Q: The target is a Tat pathway signal sequence domain protein from Alphaproteobacteria: MRSFARFLPMLAAGLLAISPAVAQQSSFNIELNNLEPVDGGCRLTFVAQNQTGVNLSRTSYDVAVFDDGGAVSDRLILEFGELPGGKTRVVQFLLNRSCTALSRLLLNGAEECTDESGAASRVCMDALAPSSRVPVSFGS

The starting binder is a nanobody: QLQLVESGGGLVQAGGSMRLSCAASRNVANFPMGWHRQAPGKQRELVAKIVLTSTDYADSVKGRFTISRDNTKNTVYLQMNSLKVEDTAVYYCAADLYIGGPPYWGQGTQVTVSS

Structure prediction before any mutation:
């Protein structure tokens, strides 16, 4: 009469510590900050911040510019020059197109990315974090 | 890095003409470009500036000097007409890349106007 097998469930309360690891991600931030109509075209303002931990001696990007019809209308070199770790730099570029004729800017690749020893670095593309404050998309 | 190389300077008689060239190592159409000059014992001064198609000149050269560019050659020019002894200076090409930073400068080219 009556076998009771007692299964005790082991409660493995694994506390998943959901600490979002705020990984301080290394990043090379480039913001398309402003578009300003000027006589004969458009002035673009970019703000770059080197948060990669790599001191860069030469830093530039090949950028494709798309018109409002979605065609590539211009190519430019986005030159930041020497950017030590933690440096923020503001640069401006002029296009011979109306600001309203722009739809998208594409970071097509790094043109130059060298560290302080003069060696090639991949950080300019690997850590790239583009953003836009204006109604023109900016990405890779 | 962007590099600027001036040429075309030399000796010229007053009333003569001369054209300076500034060869850039890459496309400069997207930057404000300018010519500056420094006479002996004087501060460097802006002479002419080009921003896309818009040009501006120092009052002392207005009507005599013309800045232009040929983007297919990555070259900026200064055409100097009706030259005066007062135009004697070292002429520098400049490119503005950074807000609040110094311009990129060429090495300069000497212009000497003799009477």
């Amino acid at each position: 009469m009556r076998s009771f097998a007692r299964f005790l469930p082991m409660l493995a309360a694994g506390l998943l510590a959901i600490s979002p690891a705020v990984a301080q991600q290394s990043s090379f931030n480039i913001e398309l900050n402003n578009l300003e109509p000027v006589d004969g075209g458009c002035r673009l303002t970019f703000v770059a911040q080197n948060q990669t931990g790599v001191n860069l001696s030469r830093t530039s990007y090949d950028v494709a510019v798309f018109d409002d019809g979605g065609a590539v209308s211009d190519r430019l070199i986005l030159e930041f020059g020497e950017l030590p770790g933690g440096k923020t730099r503001v640069v401006q570029f002029l296009l011979n197109r109306s600001c309203t004729a722009l739809s998208r800017l594409l970071l097509n690749g790094a043109e130059e990315c060298t560290d302080e020893s003069g060696a090639a670095s991949r950080v300019c593309m690997d850590a790239l974090a583009p953003s836009s404050r204006v109604p023109v998309s900016f990405g890779s | 890095q962007l590099q600027l190389v001036e040429s075309g300077g030399g000796l010229v008689q007053a009333g003569g003409s001369m054209r300076l060239s500034c060869a850039a190592s890459r496309n400069v159409a997207n930057f404000p470009m300018g010519w500056h000059r420094q006479a002996p014992g004087k501060q460097r001064e802006l002479v002419a500036k080009i921003v896309l198609t818009s040009t501006d000149y120092a009052d002392s050269v207005k009507g005599r000097f013309t800045i232009s560019r040929d983007n297919t050659k990555n070259t900026v020019y200064l055409q100097m007409n009706s030259l005066k002894v007062e135009d004697t200076a070292v002429y520098y090409c400049a490119a503005d890349l950074y807000i609040g930073g110094p311009p990129y400068w060429g090495q300069g080219t000497q212009v000497t106007v003799s009477s």

How does it sit?

A: Every judgment about binding here rests on predicted structures, so poses and outcomes alike are computed, not measured. Numbering runs sequentially along each chain, without an antibody scheme.

The binder's Asn30 and Pro32 in CDR1 and Val51 and Leu52 in CDR2 gather around target Leu94, with Asn30 bonding to it backbone to backbone. Binder Phe31 rests on target Phe93, and binder Arg26 forms salt bridges with target Glu79 and Glu112. In CDR3, Tyr98 and Ile99 lie along the target's stretch from Arg89 to Gln92.

Q: With that as the baseline, does swapping the binder's tyrosine 98 to asparagine cost any binding?

A: Yes, the predicted loss is large. The tyrosine packs against target Phe80, Arg89 and Val91, whereas the variant has no reliable pose. This arrangement may depend on the ring's broad surface.

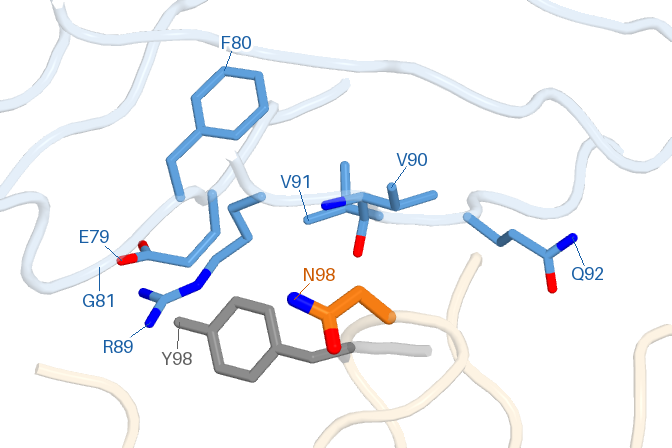
Tyrosine 98 to asparagine, overlaid on the baseline pose near target Phe80, Arg89 and Val91, with the old side chain gray, the new orange and the target blue. Throughout, dashed lines are the polar contacts of just the one model drawn; a bond that most other predictions lack is treated as absent in the text.

Q: What is the net effect of alanine 29 to valine, asparagine 30 to phenylalanine and tyrosine 98 to asparagine?

A: A large net loss in predicted binding. Binder Ala29 has no consistent contact, but the other swaps alter residues touching target Leu94 and Val91. No convincing pose emerges, so the added swaps fail to rescue Asn98.

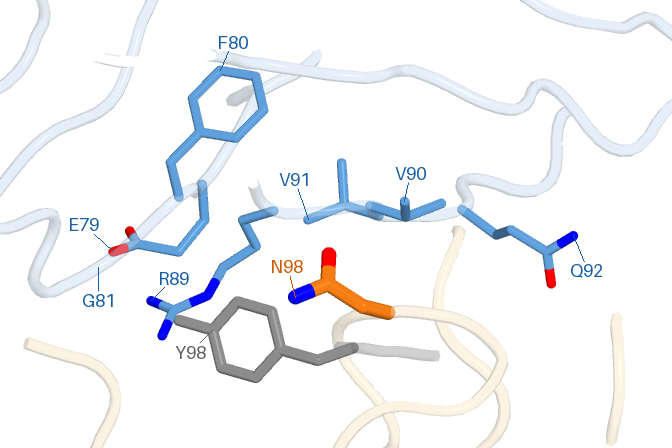
Tyrosine 98 to asparagine, overlaid on the baseline pose beside target Phe80, Arg89 and Val91.

Q: What happens to affinity with asparagine 30 to phenylalanine alone?

A: Predicted affinity falls sharply, and the binder's placement becomes uncertain. Phenylalanine could in principle keep the backbone hydrogen bond to target Leu94, so its bulk may be holding the backbones apart.

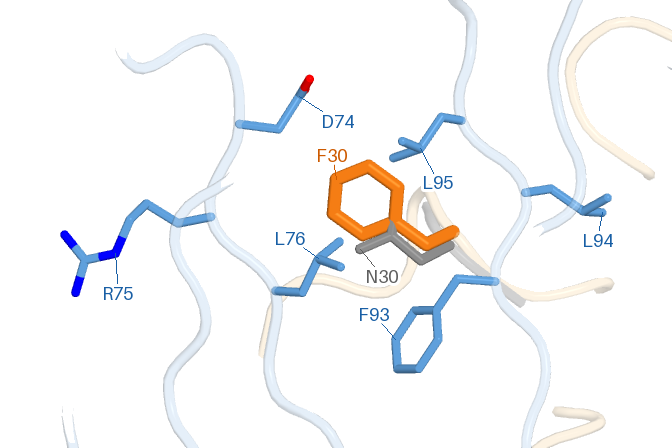
Asparagine 30 to phenylalanine, near target Phe93, Leu94 and Leu95.

Q: Rate the combination of valine 51 to methionine, leucine 52 to tyrosine and isoleucine 99 to proline.

A: Very harmful, by prediction, with no dependable pose. Two side chains touching target Leu94 grow larger. Proline also removes the backbone NH where binder Ile99 pairs with target Val90. Any of these could be responsible.

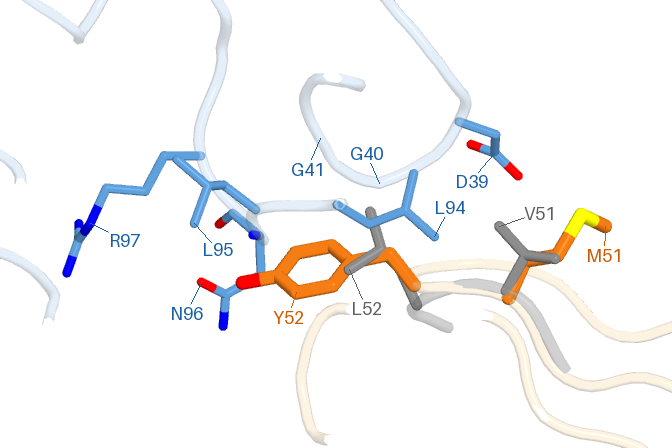
Leucine 52 to tyrosine and valine 51 to methionine, overlaid on the baseline pose near target Leu94, Leu95 and Asn96.

Q: Tell me what asparagine 30 to histidine, phenylalanine 31 to methionine and leucine 52 to isoleucine do to affinity.

A: They lower the computed affinity. The original residues cover target Phe93 through Asn96, and the variant cannot be placed with confidence. Reshaping all three may spoil that fit.

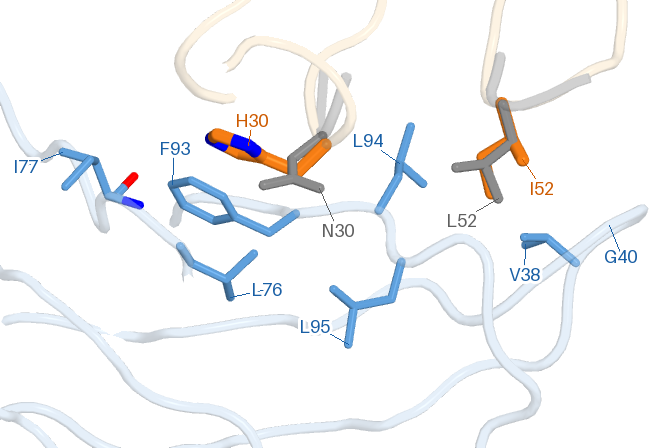
Leucine 52 to isoleucine and asparagine 30 to histidine, near target Phe93, Leu94 and Leu95.

Q: Does combining alanine 29 to valine, phenylalanine 31 to asparagine and tyrosine 98 to asparagine cost anything?

A: No, predicted binding improves greatly, and this variant becomes the baseline. The pose shifts. Binder Asn98 hydrogen-bonds to the backbone of target Glu79 and packs against target Phe93, the former partner of binder Phe31. The new Asn31 has no consistent contact, and Val29 only grazes target Asp74, Arg75 and Asn96.

Binder Arg26 trades its salt bridge to target Glu79 for packing against Ile77. Binder Asn30 loses its backbone bond to target Leu94 but gains contact with Leu95, while binder Ile99 now pairs with the backbone of target Gln92. Removing both rings may let CDR3 settle over target Phe93. The credit belongs to the combination, since Asn98 alone is unfavorable.

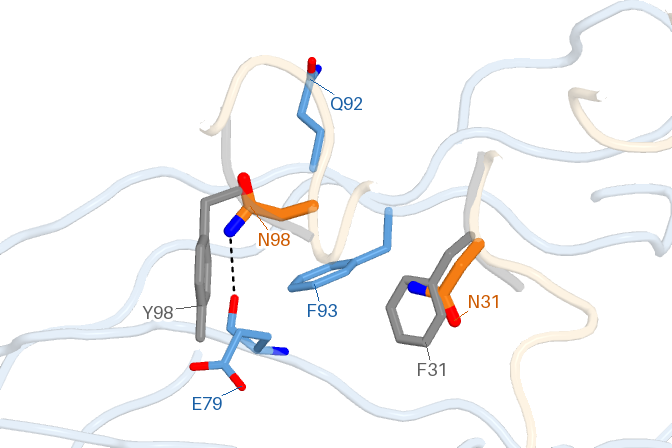
Tyrosine 98 to asparagine and phenylalanine 31 to asparagine, with the old binder overlaid on the new pose near target Glu79, Gln92 and Phe93.

Q: What is the net effect of leucine 52 to isoleucine, asparagine 98 to phenylalanine and isoleucine 99 to methionine on this baseline?

A: A large predicted loss, with no trustworthy pose. Phenylalanine cannot make asparagine's side-chain hydrogen bond to target Glu79, and the other swaps reshape the packing around target Leu94. Their effects cannot be separated.

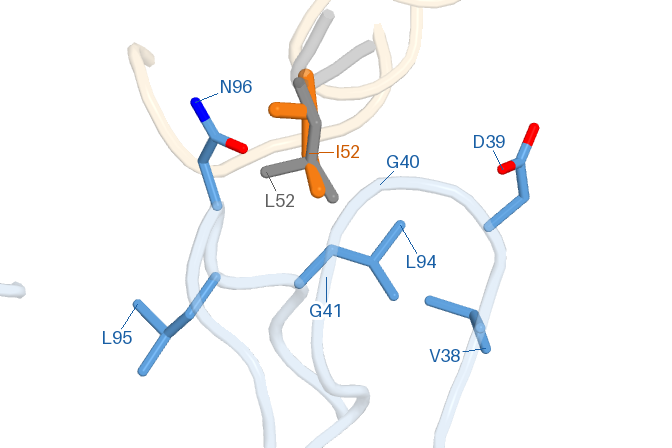
Leucine 52 to isoleucine, near target Gly40, Leu94 and Asn96.

Q: What happens to affinity with just isoleucine 99 to valine?

A: Modelled affinity falls steeply. Binder Ile99 touches target Arg43, Gln92, Phe93 and Leu94. Valine is only one carbon smaller, yet the pose becomes uncertain, suggesting that isoleucine's extra reach matters.

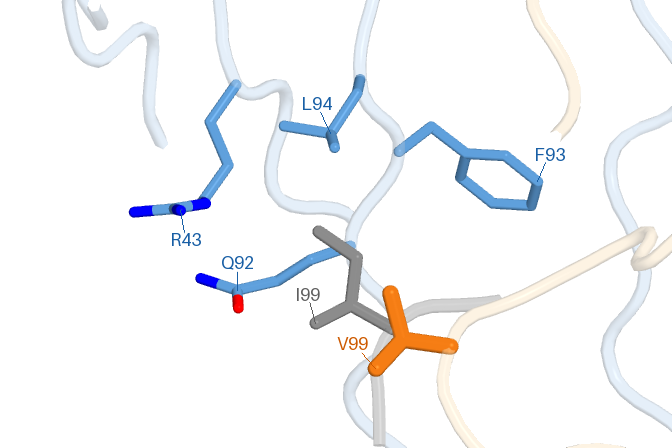
Isoleucine 99 to valine, beside target Arg43, Gln92, Phe93 and Leu94.

Q: Rate threonine 53 to glycine.

A: Most likely very harmful, the prediction says, and no clear pose remains. Binder Thr53 only brushes target Gly40, which hardly explains the loss. Glycine may make CDR2 too flexible.

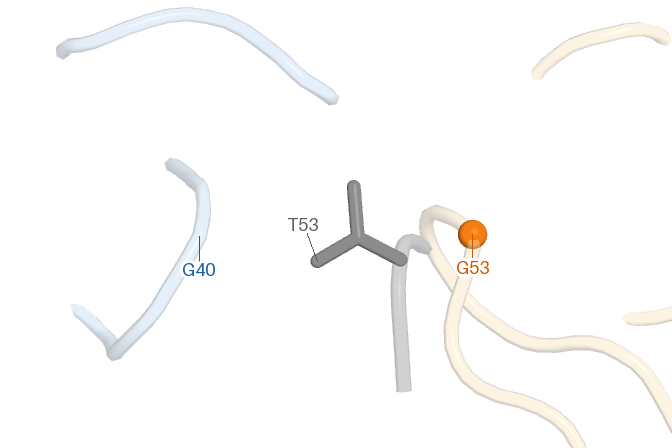
Threonine 53 to glycine, beside target Gly40.

Q: Tell me what proline 32 to tyrosine, isoleucine 99 to valine and proline 103 to leucine do to affinity.

A: They greatly lower the expected affinity. Binder Tyr32 loses proline's contact with target Leu94, Val99 only skims target Gln92, and position 103 has no consistent partner either way. Binder Arg26 gains a salt bridge to target Asp62 but approaches the like-charged Arg75. Valine at 99 is already unfavorable alone, so the other swaps' share is unclear.

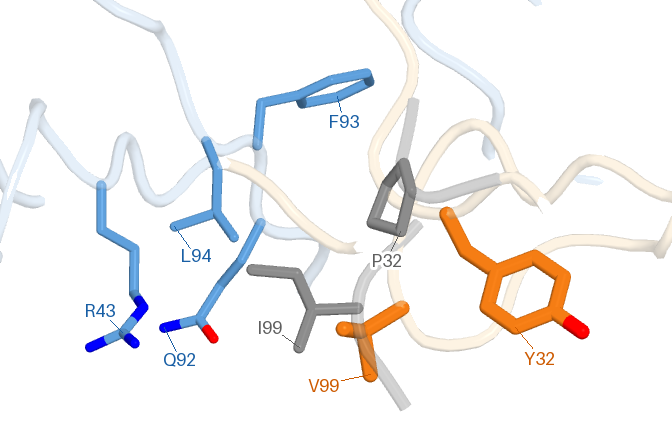
Isoleucine 99 to valine and proline 32 to tyrosine, near target Arg43, Gln92 and Leu94.

Q: Does methionine 33 to threonine cost any binding?

A: No, it brings a large predicted gain and joins the baseline. Neither side chain consistently touches the target. Binder Val29 now settles against target Asn96, while binder Gln1 leaves target Glu112. These small changes do not explain the size of the gain; threonine may help shape CDR1 indirectly.

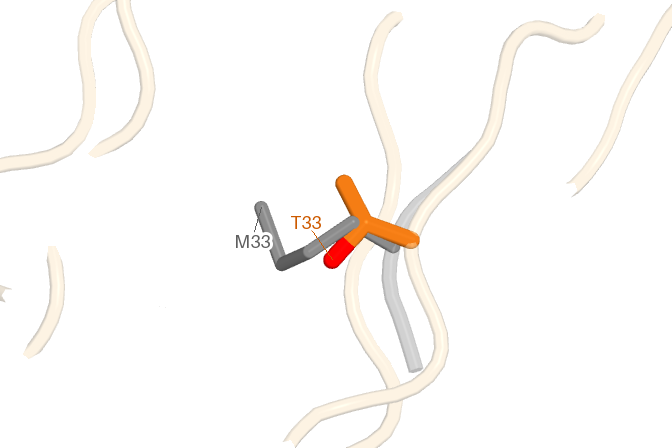
Methionine 33 to threonine, with no target residue close enough to draw.

Q: What is the net effect of leucine 52 to tyrosine?

A: A large net loss in modelled binding. Leucine fits against target Gly40, Leu94 and Asn96, whereas tyrosine makes no lasting contact and the binder adopts a different pose. The ring is probably too large for that spot.

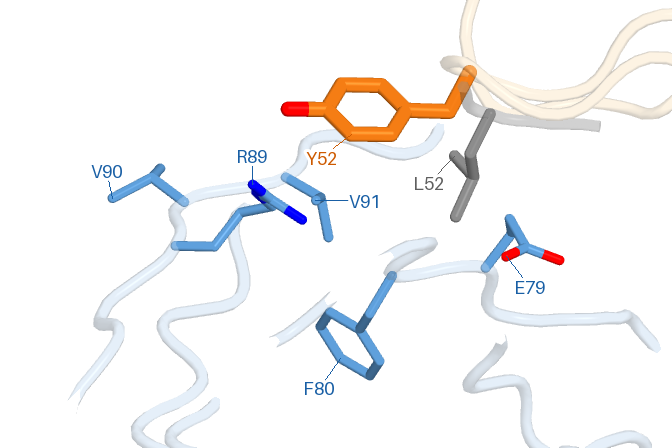
Leucine 52 to tyrosine, with the old binder overlaid on the new pose near target Glu79, Phe80 and Arg89.

Q: What happens to affinity with asparagine 30 to tyrosine, threonine 53 to glycine and aspartate 96 to serine?

A: Predicted affinity drops heavily, leaving no reliable pose. In the baseline, binder Asn30 touches target Leu95 and hydrogen-bonds to the backbone of target Asn96, while binder Thr53 rests on target Gly40. Disturbing either could hurt. Binder Asp96 has no regular target contact, though an indirect role is possible.

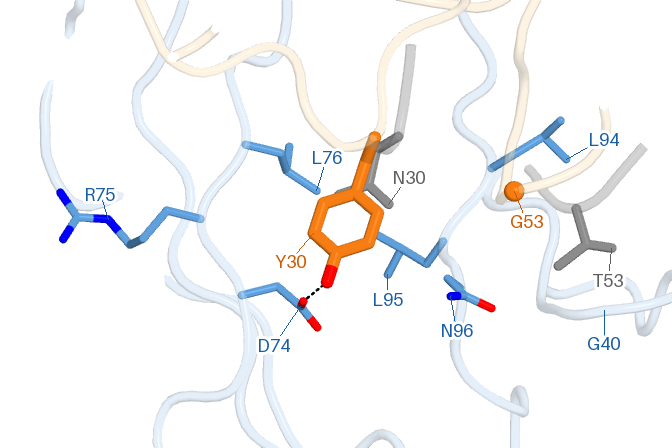
Asparagine 30 to tyrosine and threonine 53 to glycine, near target Gly40, Leu95 and Asn96.

Q: Rate valine 29 to arginine, asparagine 30 to tyrosine and isoleucine 99 to threonine together.

A: Strongly harmful to predicted binding, with the pose unresolved. Two bulky side chains may crowd target Leu95 and Asn96, and threonine offers less nonpolar surface to target Phe93 and Leu94. No single swap can be blamed.

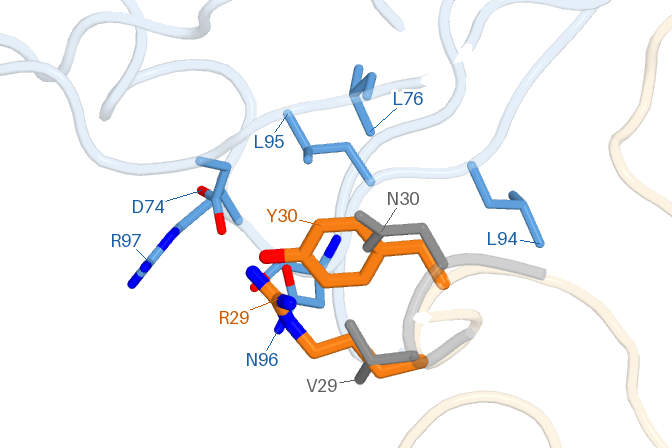
Asparagine 30 to tyrosine and valine 29 to arginine, overlaid on the baseline pose near target Leu95 and Asn96.

Q: Tell me what serine 54 to histidine does to affinity.

A: It leaves predicted affinity about unchanged, so the baseline keeps serine. Binder Ser54 scarcely reaches target Asp39, and histidine finds no steady partner, suggesting a peripheral position.

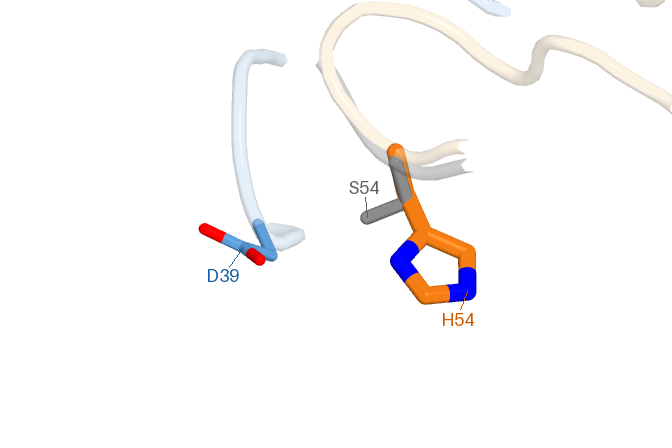
Serine 54 to histidine, near target Asp39.

Q: Which design is best overall?

A: The one carrying alanine 29 to valine, phenylalanine 31 to asparagine, methionine 33 to threonine and tyrosine 98 to asparagine, which is predicted to bind far better than the start: QLQLVESGGGLVQAGGSMRLSCAASRNVVNNPTGWHRQAPGKQRELVAKIVLTSTDYADSVKGRFTISRDNTKNTVYLQMNSLKVEDTAVYYCAADLNIGGPPYWGQGTQVTVSS

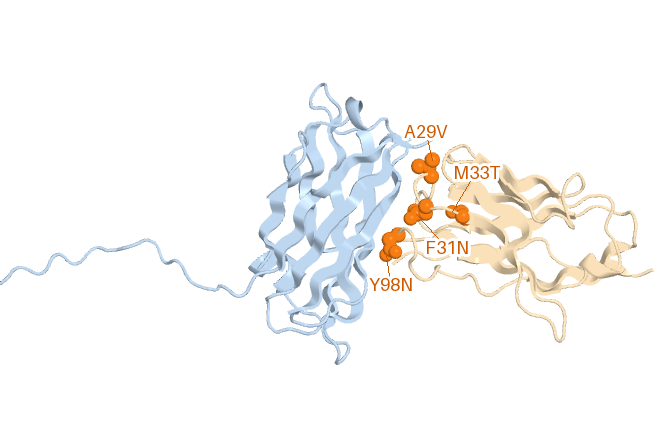
The final complex, with the target pale blue, the binder pale orange and the side chains that differ from the start as orange spheres.

Q: What does this target want from a binder?

A: The predictions favor closely fitted nonpolar side chains around target Leu94, supplied by binder Pro32, Leu52 and Ile99. Hydrogen bonds to the target's backbone frame that patch: binder Asn30 to target Asn96, binder Asn98 to target Glu79, and the backbone of binder Ile99 to target Gln92.

Within the binder, they favor Asn98 in company with Val29 and Asn31, and threonine at 33 despite its lack of direct contact. They argue against aromatic rings at 30 or 52, a shorter side chain at 99, and glycine at 53.